# Side-chain replacements in a minibinder for a Snodgrassella bactofilin

The binder covers a surface of this Snodgrassella bactofilin family protein where helices meet strands and loops, with aromatic and aliphatic side chains lying among charged ones. All structures and binding effects here are computed estimates, untested by experiment.

Target sequence: MIITSEWLEANNFGHDYINEFNRRFPSGEADALKVLKKWEELGYFAFAMWLLDELPSKMEPLVIEEYKGGDIYYPGDVHIKKECMLTGNIIVNGTLSVDGKLIVKGRRFILGNVNSKIVVITNDGNISGGVEADNIAIDDSGSIHGDVRTRELTIYADGYILGDVYAEKTNISAFGGIFGKVEVVKSSDNK

Starting binder: MSFEERKRAIEMVEEALDIAEELGLNMEESNDLLIELMREYGFDPDEDGEYIQLVLHQAMKKRR

Predicted starting complex, target first:
Amino acid sequence: MIITSEWLEANNFGHDYINEFNRRFPSGEADALKVLKKWEELGYFAFAMWLLDELPSKMEPLVIEEYKGGDIYYPGDVHIKKECMLTGNIIVNGTLSVDGKLIVKGRRFILGNVNSKIVVITNDGNISGGVEADNIAIDDSGSIHGDVRTRELTIYADGYILGDVYAEKTNISAFGGIFGKVEVVKSSDNK
Amino acid sequence: MSFEERKRAIEMVEEALDIAEELGLNMEESNDLLIELMREYGFDPDEDGEYIQLVLHQAMKKRR
């Protein structure tokens, strides 16, 4: 997937973005993964997020046997085959699937949708997309911005969800909240 | 970030974008402004910087 200055102009990336791209890639073109890696190296997270939002197609799913830490910027689905505690941010154009437990804490965030068995969000952690899991716990200013489908949802302290919630069971702290619609569903309806 | 901190971050970012547009600030000037506003709004550039970049991204996306 090749990024060009002309493509960036056509998709309204703005003058500063295009100038920085041309400085870093003087030929006026580069592979999308090389561009994402450059933005990651420079700490230009907003540039990486913009590029991932606008890419016209997903790359093949990235399969990771075990999360080794750090950031992941990927234009497609990511599948981590073991439990995962974030030590960096994950930004995907698609879905992050984690086999087992996913822990998001310490101001770490995921931009993208999440599919897991158990999701724990605490200490200012955030998932900015939708979440589907068997069990979700949100604590200590953790949050989900998208819609939630789960068997059991527990919100402790001031945890919150902005989207709609479809769950078999909920237990919501008086200091936390769900800002969307809450529907109680049967387990056969949670696909 | 708590819900109230998120609201404060959104307010800060919107102010930064408004000022940058009004004054025609370039990228470096806009970044310097954002850092100054973070201090005024009670955010730490080192600890909160990546989260503020997420909020900034969402705000800019809405303005497109």

Each mutant is built from and compared with the parent, meaning the best design so far. Replacements are always in the binder.

## Phe3 to Ile and Arg6 to Phe

This mutant should bind more avidly than the parent. In the first helix, Ile3 keeps contact with target Tyr160 and Phe179 but gives up Leu162. Phe6 lies against target His145 and Leu162 as arginine did, and binder Gln58 takes over hydrogen bonding to His145. Nonpolar side chains plausibly suit this largely hydrophobic patch. Both replacements carry forward.

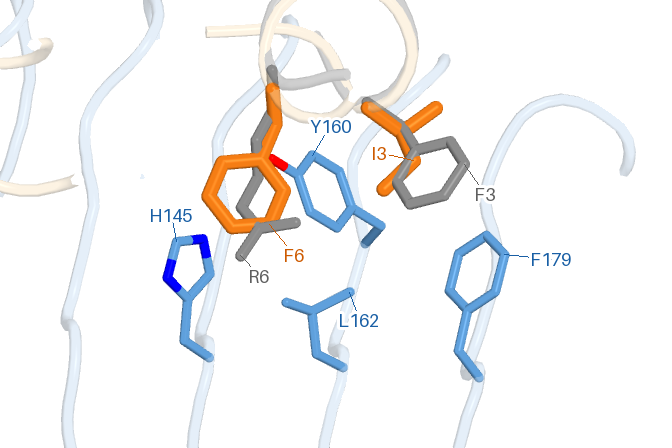
Phe3 to Ile and Arg6 to Phe (old side chains gray, new orange) with target His145, Tyr160, Leu162 and Phe179 (blue). Throughout, dashed lines are the polar contacts of just the one model drawn; the text counts only contacts that most of the models share.

## Tyr51 to Glu and Gln53 to Phe

In the model, the binder retains about the same affinity. In the third helix, Glu51 trades contact with target Asn126 for a salt bridge to Arg107. Phe53 rests on target Phe45 and Ala46 but loses glutamine's hydrogen bond to the Ala46 backbone. Gains and losses may cancel, and the parent stays.

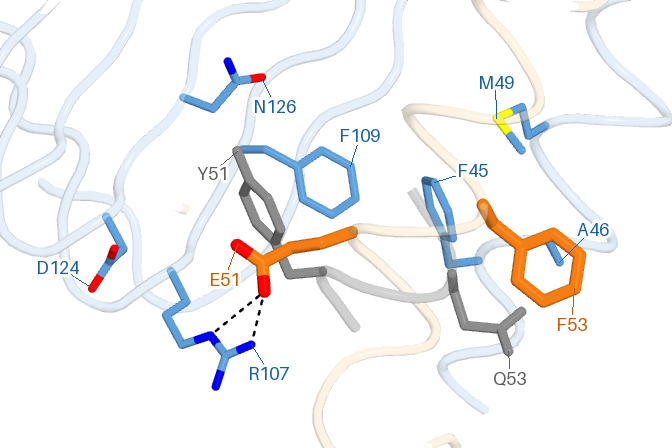
Tyr51 to Glu and Gln53 to Phe near target Phe45, Ala46, Arg107 and Asn126.

## Glu50 to Asp and Gln58 to Tyr

These replacements likely enhance binding. The shorter Asp50 still touches target Phe45 but loses the hydrogen bond to Asn89 and salt bridge to Arg108. Tyr58 exchanges hydrogen bonds to target Ser128 and His145 for packing against His145 and Leu162. Binder Gln53 and Leu56 also engage target Trp50, and Leu54 reaches Phe45. Better packing may outweigh the lost polar bonds. This mutant becomes the parent.

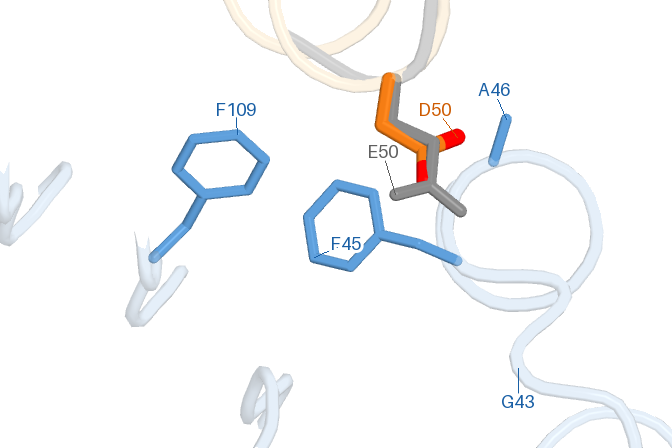
Glu50 to Asp near target Phe45 and Phe109, with the old binder laid onto the new pose.

## Ser2 to Lys and Tyr51 to Gln

The predicted verdict is strongly detrimental. Both original residues only graze the target. Lys2 gains a salt bridge to target Asp158, and Gln51 a hydrogen bond to the Arg107 backbone. However, binder Met1 loses its backbone-to-backbone bond with target Asp124, and His57 leaves target Trp50. The new bonds may come at the expense of the existing fit.

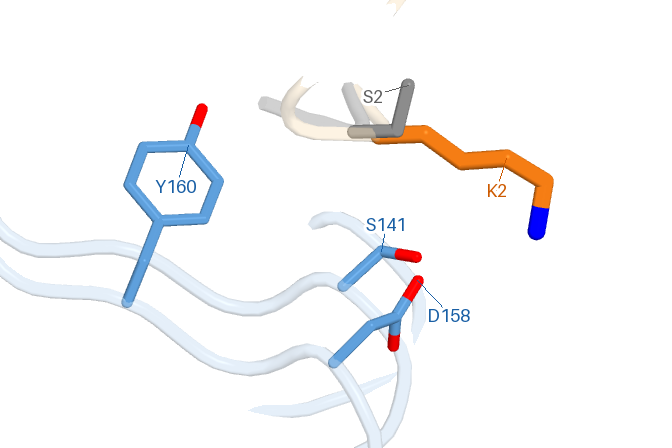
Ser2 to Lys with target Ser141, Asp158 and Tyr160.

## Glu47 to Lys and Asp50 to Glu

Predicted affinity falls sharply. Glu50 recovers its bonds to target Asn89 and Arg108, but Lys47 presses a positive charge against target Arg107, which glutamate only brushed. Binder Gln53 also loses target Ala46 and Trp50. Repulsion is a plausible cause, though the reversal at position 50 may contribute.

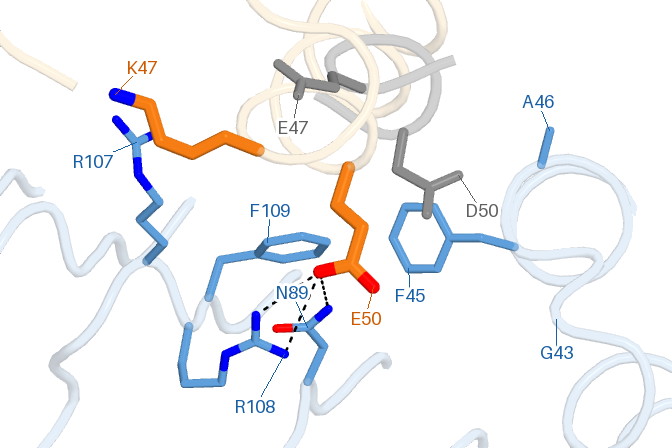
Glu47 to Lys and Asp50 to Glu with target Phe45, Asn89, Arg107 and Arg108.

## Ile3 to Arg and Leu54 to Phe

The computed effect is a large setback for binding. Arg3 still meets target Tyr160 and Phe179, but brings charge to an aromatic patch. Phe54 keeps leucine's target neighbors, Phe45, Phe109, Leu111 and Ser128, and adds Asn126 and His145. Binder Tyr58 loses target Leu162, so the larger ring may be crowding the site.

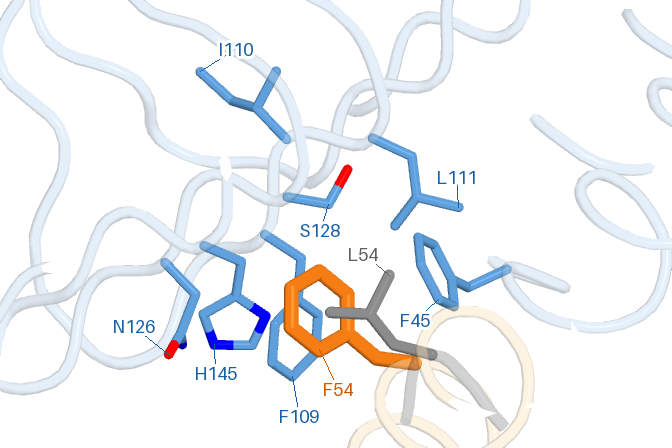
Leu54 to Phe among target Phe45, Phe109, Leu111, Asn126, Ser128 and His145.

## Phe6 to Leu and Leu54 to Gln

This mutant should bind far less avidly than the parent. The model cannot place it reliably, so its contacts are unknown. It removes the ring beside target His145 and Leu162 and puts an amide where leucine met Phe45, Phe109 and Leu111. Either could undermine hydrophobic packing.

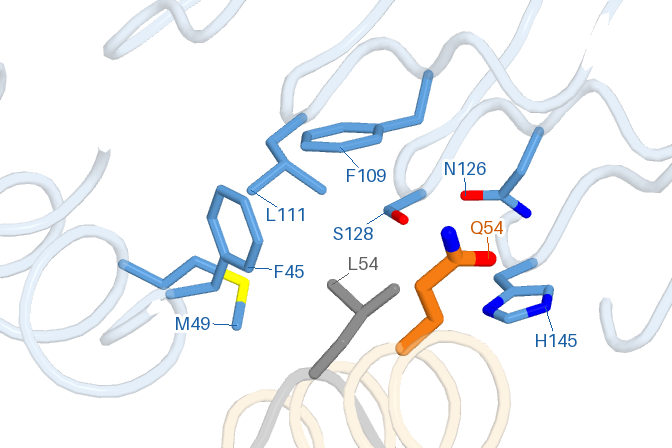
Leu54 to Gln with target Phe45, Phe109 and Leu111.

## His57 to Tyr and Tyr58 to Asn

Modeling suggests the binder loses affinity. Tyr57 retains contact with target Met49, Trp50 and Leu111 but lacks histidine's hydrogen bond to Asp53. The small Asn58 leaves target His145 and Leu162 and merely skims Ser128. Both the lost bond and the lost ring packing could matter.

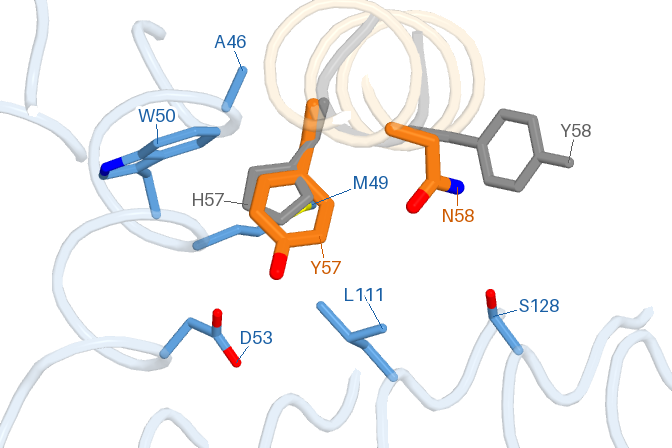
His57 to Tyr and Tyr58 to Asn near target Trp50, Asp53, Leu111 and Ser128, with the old binder laid onto the new pose.

## Ile3 to Tyr and Glu28 to Ile

This pair likely diminishes binding greatly. Tyr3 adds target Leu162 to its contacts. In the second helix, Ile28 meets target Asp16 and Phe47, where glutamate only grazed His15. The binder shifts, and its Asp50 and Gln53 leave target Phe45 and Ala46 respectively. The new contacts seem a poor exchange for the parent's seating.

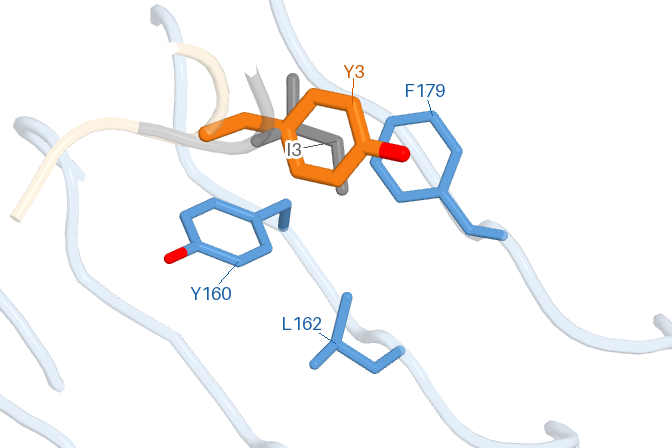
Ile3 to Tyr with target Tyr160, Leu162 and Phe179.

## Leu54 to Glu and His57 to Phe

The model's verdict is severely detrimental, and it finds no dependable binding arrangement. Glu54 would bury a charge among target Phe45, Phe109 and Leu111, while Phe57 cannot hydrogen bond to target Asp53. Both are chemically plausible costs.

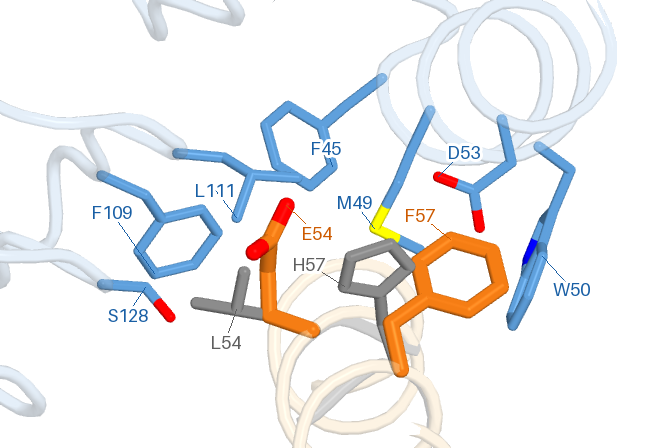
Leu54 to Glu and His57 to Phe, laid onto the parent's pose, with target Phe45, Trp50, Asp53, Phe109 and Leu111.

## Ile3 to Lys and Glu28 to Leu

Expected affinity drops steeply. Lys3 keeps target Tyr160 and Phe179, and Leu28 gains contact with target Asp16. Charge beside aromatics and a greasy group beside an acid may be poor matches, but the contacts alone do not explain so large a loss.

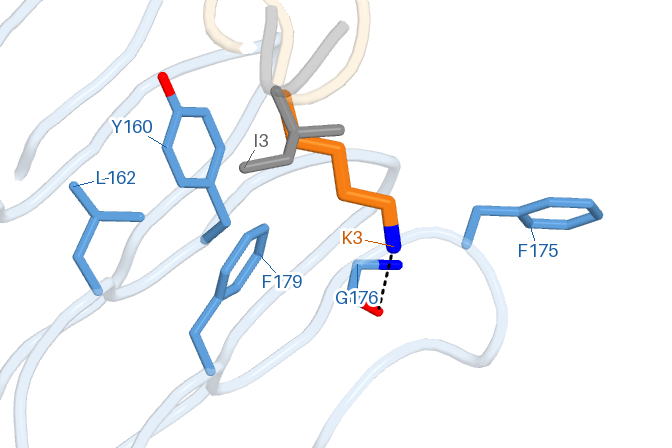
Ile3 to Lys with target Tyr160, Leu162 and Phe179.

## Met27 to Leu and Met60 to Leu

These replacements seem not to matter for predicted binding. Leu27 keeps target Gly14 and adds Phe13, while Leu60 preserves contact with target Trp50. Leucine apparently supplies much the same nonpolar surface as methionine. The parent stays.

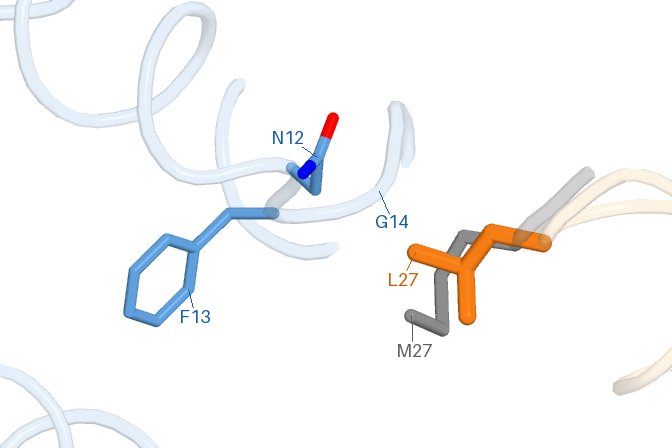
Met27 to Leu with target Asn12, Phe13 and Gly14.

## Glu47 to Asp and Met60 to Ser

This mutant should bind less avidly than the parent. Asp47, like glutamate, hardly reaches target Arg107. Ser60 loses target Trp50, as do binder Leu56 and His57. Uncovering that indole ring is the likelier cause, since position 47 keeps its charge.

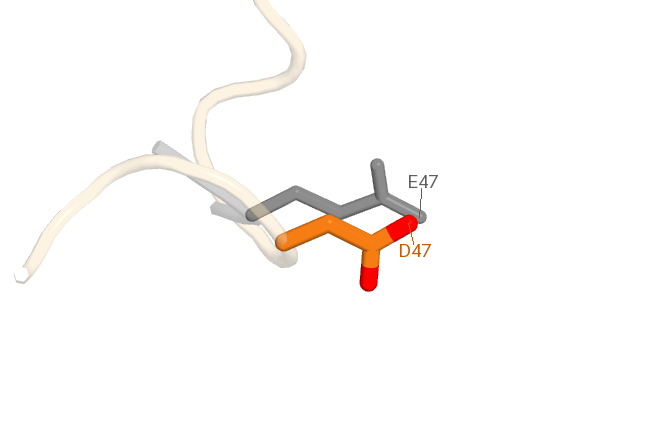
Glu47 to Asp, with no target residue close enough to draw.

## Ile3 to Val and Tyr51 to Trp

In the model, the binder loses a great deal of affinity. Val3 keeps target Tyr160 and Phe179, and Trp51 settles against target Phe109, which tyrosine only brushed. Binder Leu56 leaves target Trp50, but these modest changes do not account for the size of the drop.

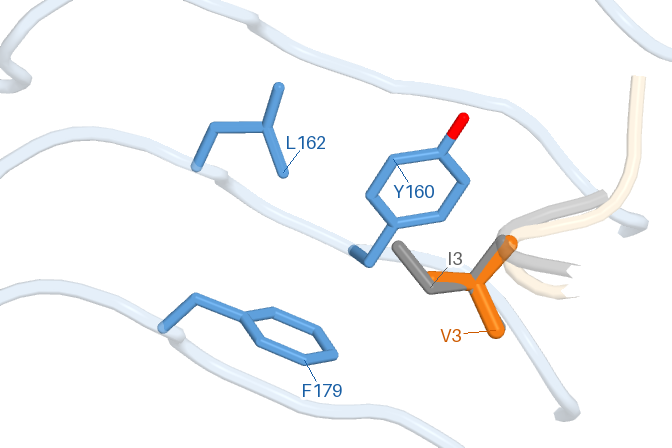
Ile3 to Val with target Tyr160, Leu162 and Phe179.

## Gln53 to Ile and Tyr58 to Leu

Binding is likely much diminished. Ile53 touches target Phe45 and Ala46 but cannot hydrogen bond to Trp50. Leu58 loses target Leu162 and scarcely reaches His145, and binder Leu54 slips off target Phe45 and Ser128. As with asparagine, position 58 may need more reach than leucine offers.

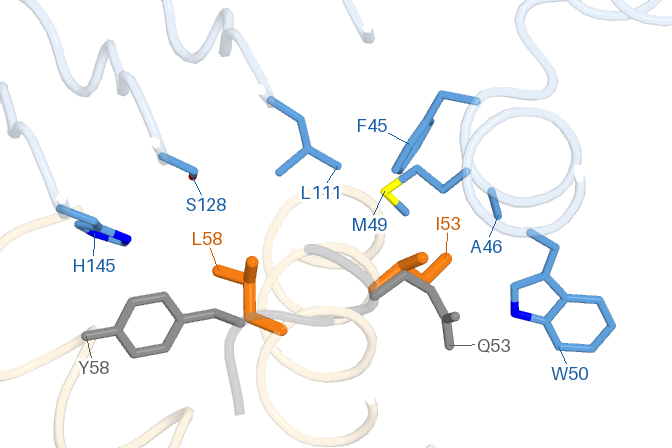
Gln53 to Ile and Tyr58 to Leu with target Phe45, Ala46, Trp50, Ser128 and His145.

## Met1 to Leu and Asp48 to Met

The computed verdict is heavily detrimental. Leu1 keeps backbone hydrogen bonds to target Asp124 and Tyr160 but loses the backbone-to-backbone pairing with Asp124. Neutral Met48 forfeits the salt bridge to target Arg107. Binder Gln53 and Leu54 also lose contacts, suggesting that these outer links help seat the third helix.

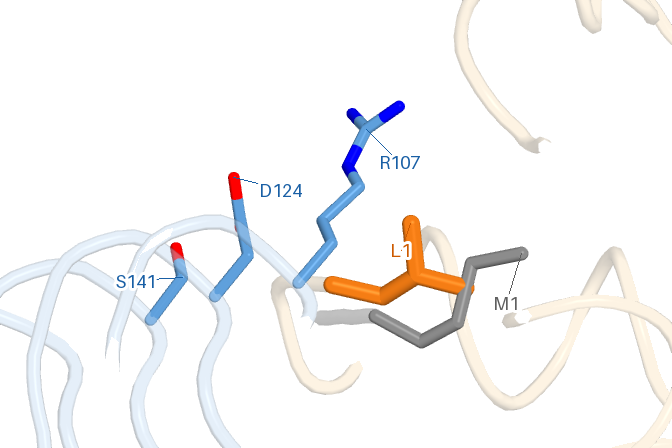
Met1 to Leu with target Arg107, Asp124 and Ser141.

## Leu56 to Trp and His57 to Gln

Predicted affinity falls. Despite its size, Trp56 makes no lasting target contact, whereas leucine touched Trp50. Gln57 keeps target Leu111 but loses Met49, Trp50 and Asp53. Binder Met27 and Asn31 meet Trp50 as Met60 leaves it, apparently without making up the loss.

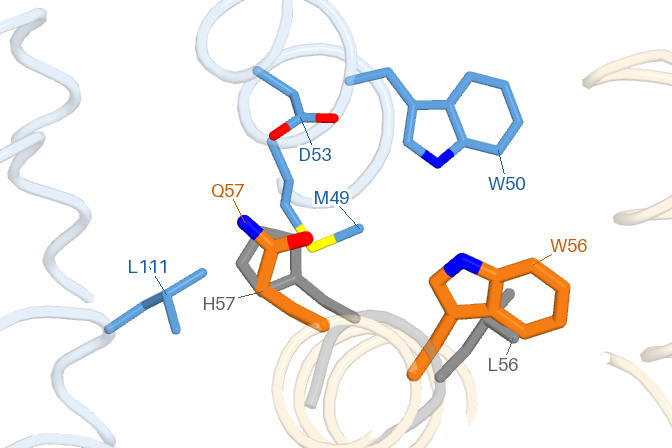
Leu56 to Trp and His57 to Gln with target Met49, Trp50, Asp53 and Leu111.

## What the predictions favor

The best design carries Phe3 to Ile, Arg6 to Phe, Glu50 to Asp and Gln58 to Tyr. It is predicted to bind far better than the start, with a confidently modeled interface.

Final binder: MSIEEFKRAIEMVEEALDIAEELGLNMEESNDLLIELMREYGFDPDEDGDYIQLVLHYAMKKRR

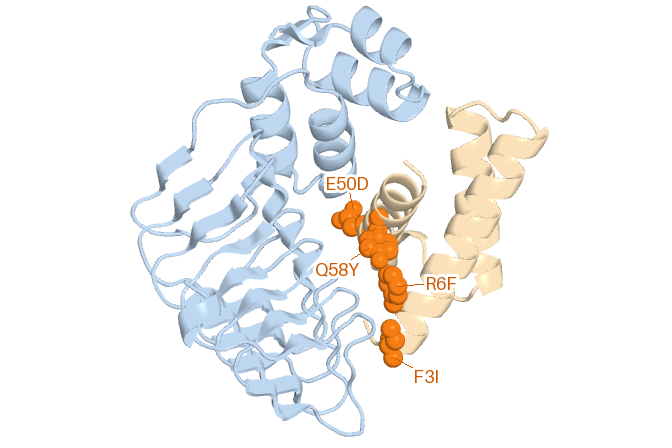
The final complex, target pale blue and binder pale orange, with side chains changed from the start as orange spheres.

Replacements always come in pairs here, so individual preferences are inferences. The predictions favor binder Ile3 against target Tyr160 and Phe179, aromatic rings at binder positions 6 and 58 over target His145 and Leu162, and Leu54 among target Phe45, Phe109 and Leu111. Target Trp50 is best covered by binder Leu56, His57 and either methionine or leucine at 60.

The favored polar links run from the binder's Met1 backbone to target Asp124, Asp48 to target Arg107, Gln53 to target Trp50, and both His57 and Lys61 to target Asp53. Binder position 50 does well with the short aspartate beside target Phe45.

The models argue against charge at binder position 3, polar or bulkier residues at 54, smaller ones at 58, serine at 60 and a positive charge facing target Arg107. Extra salt bridges and larger rings are no guarantee of predicted affinity, especially when existing contacts are lost in exchange.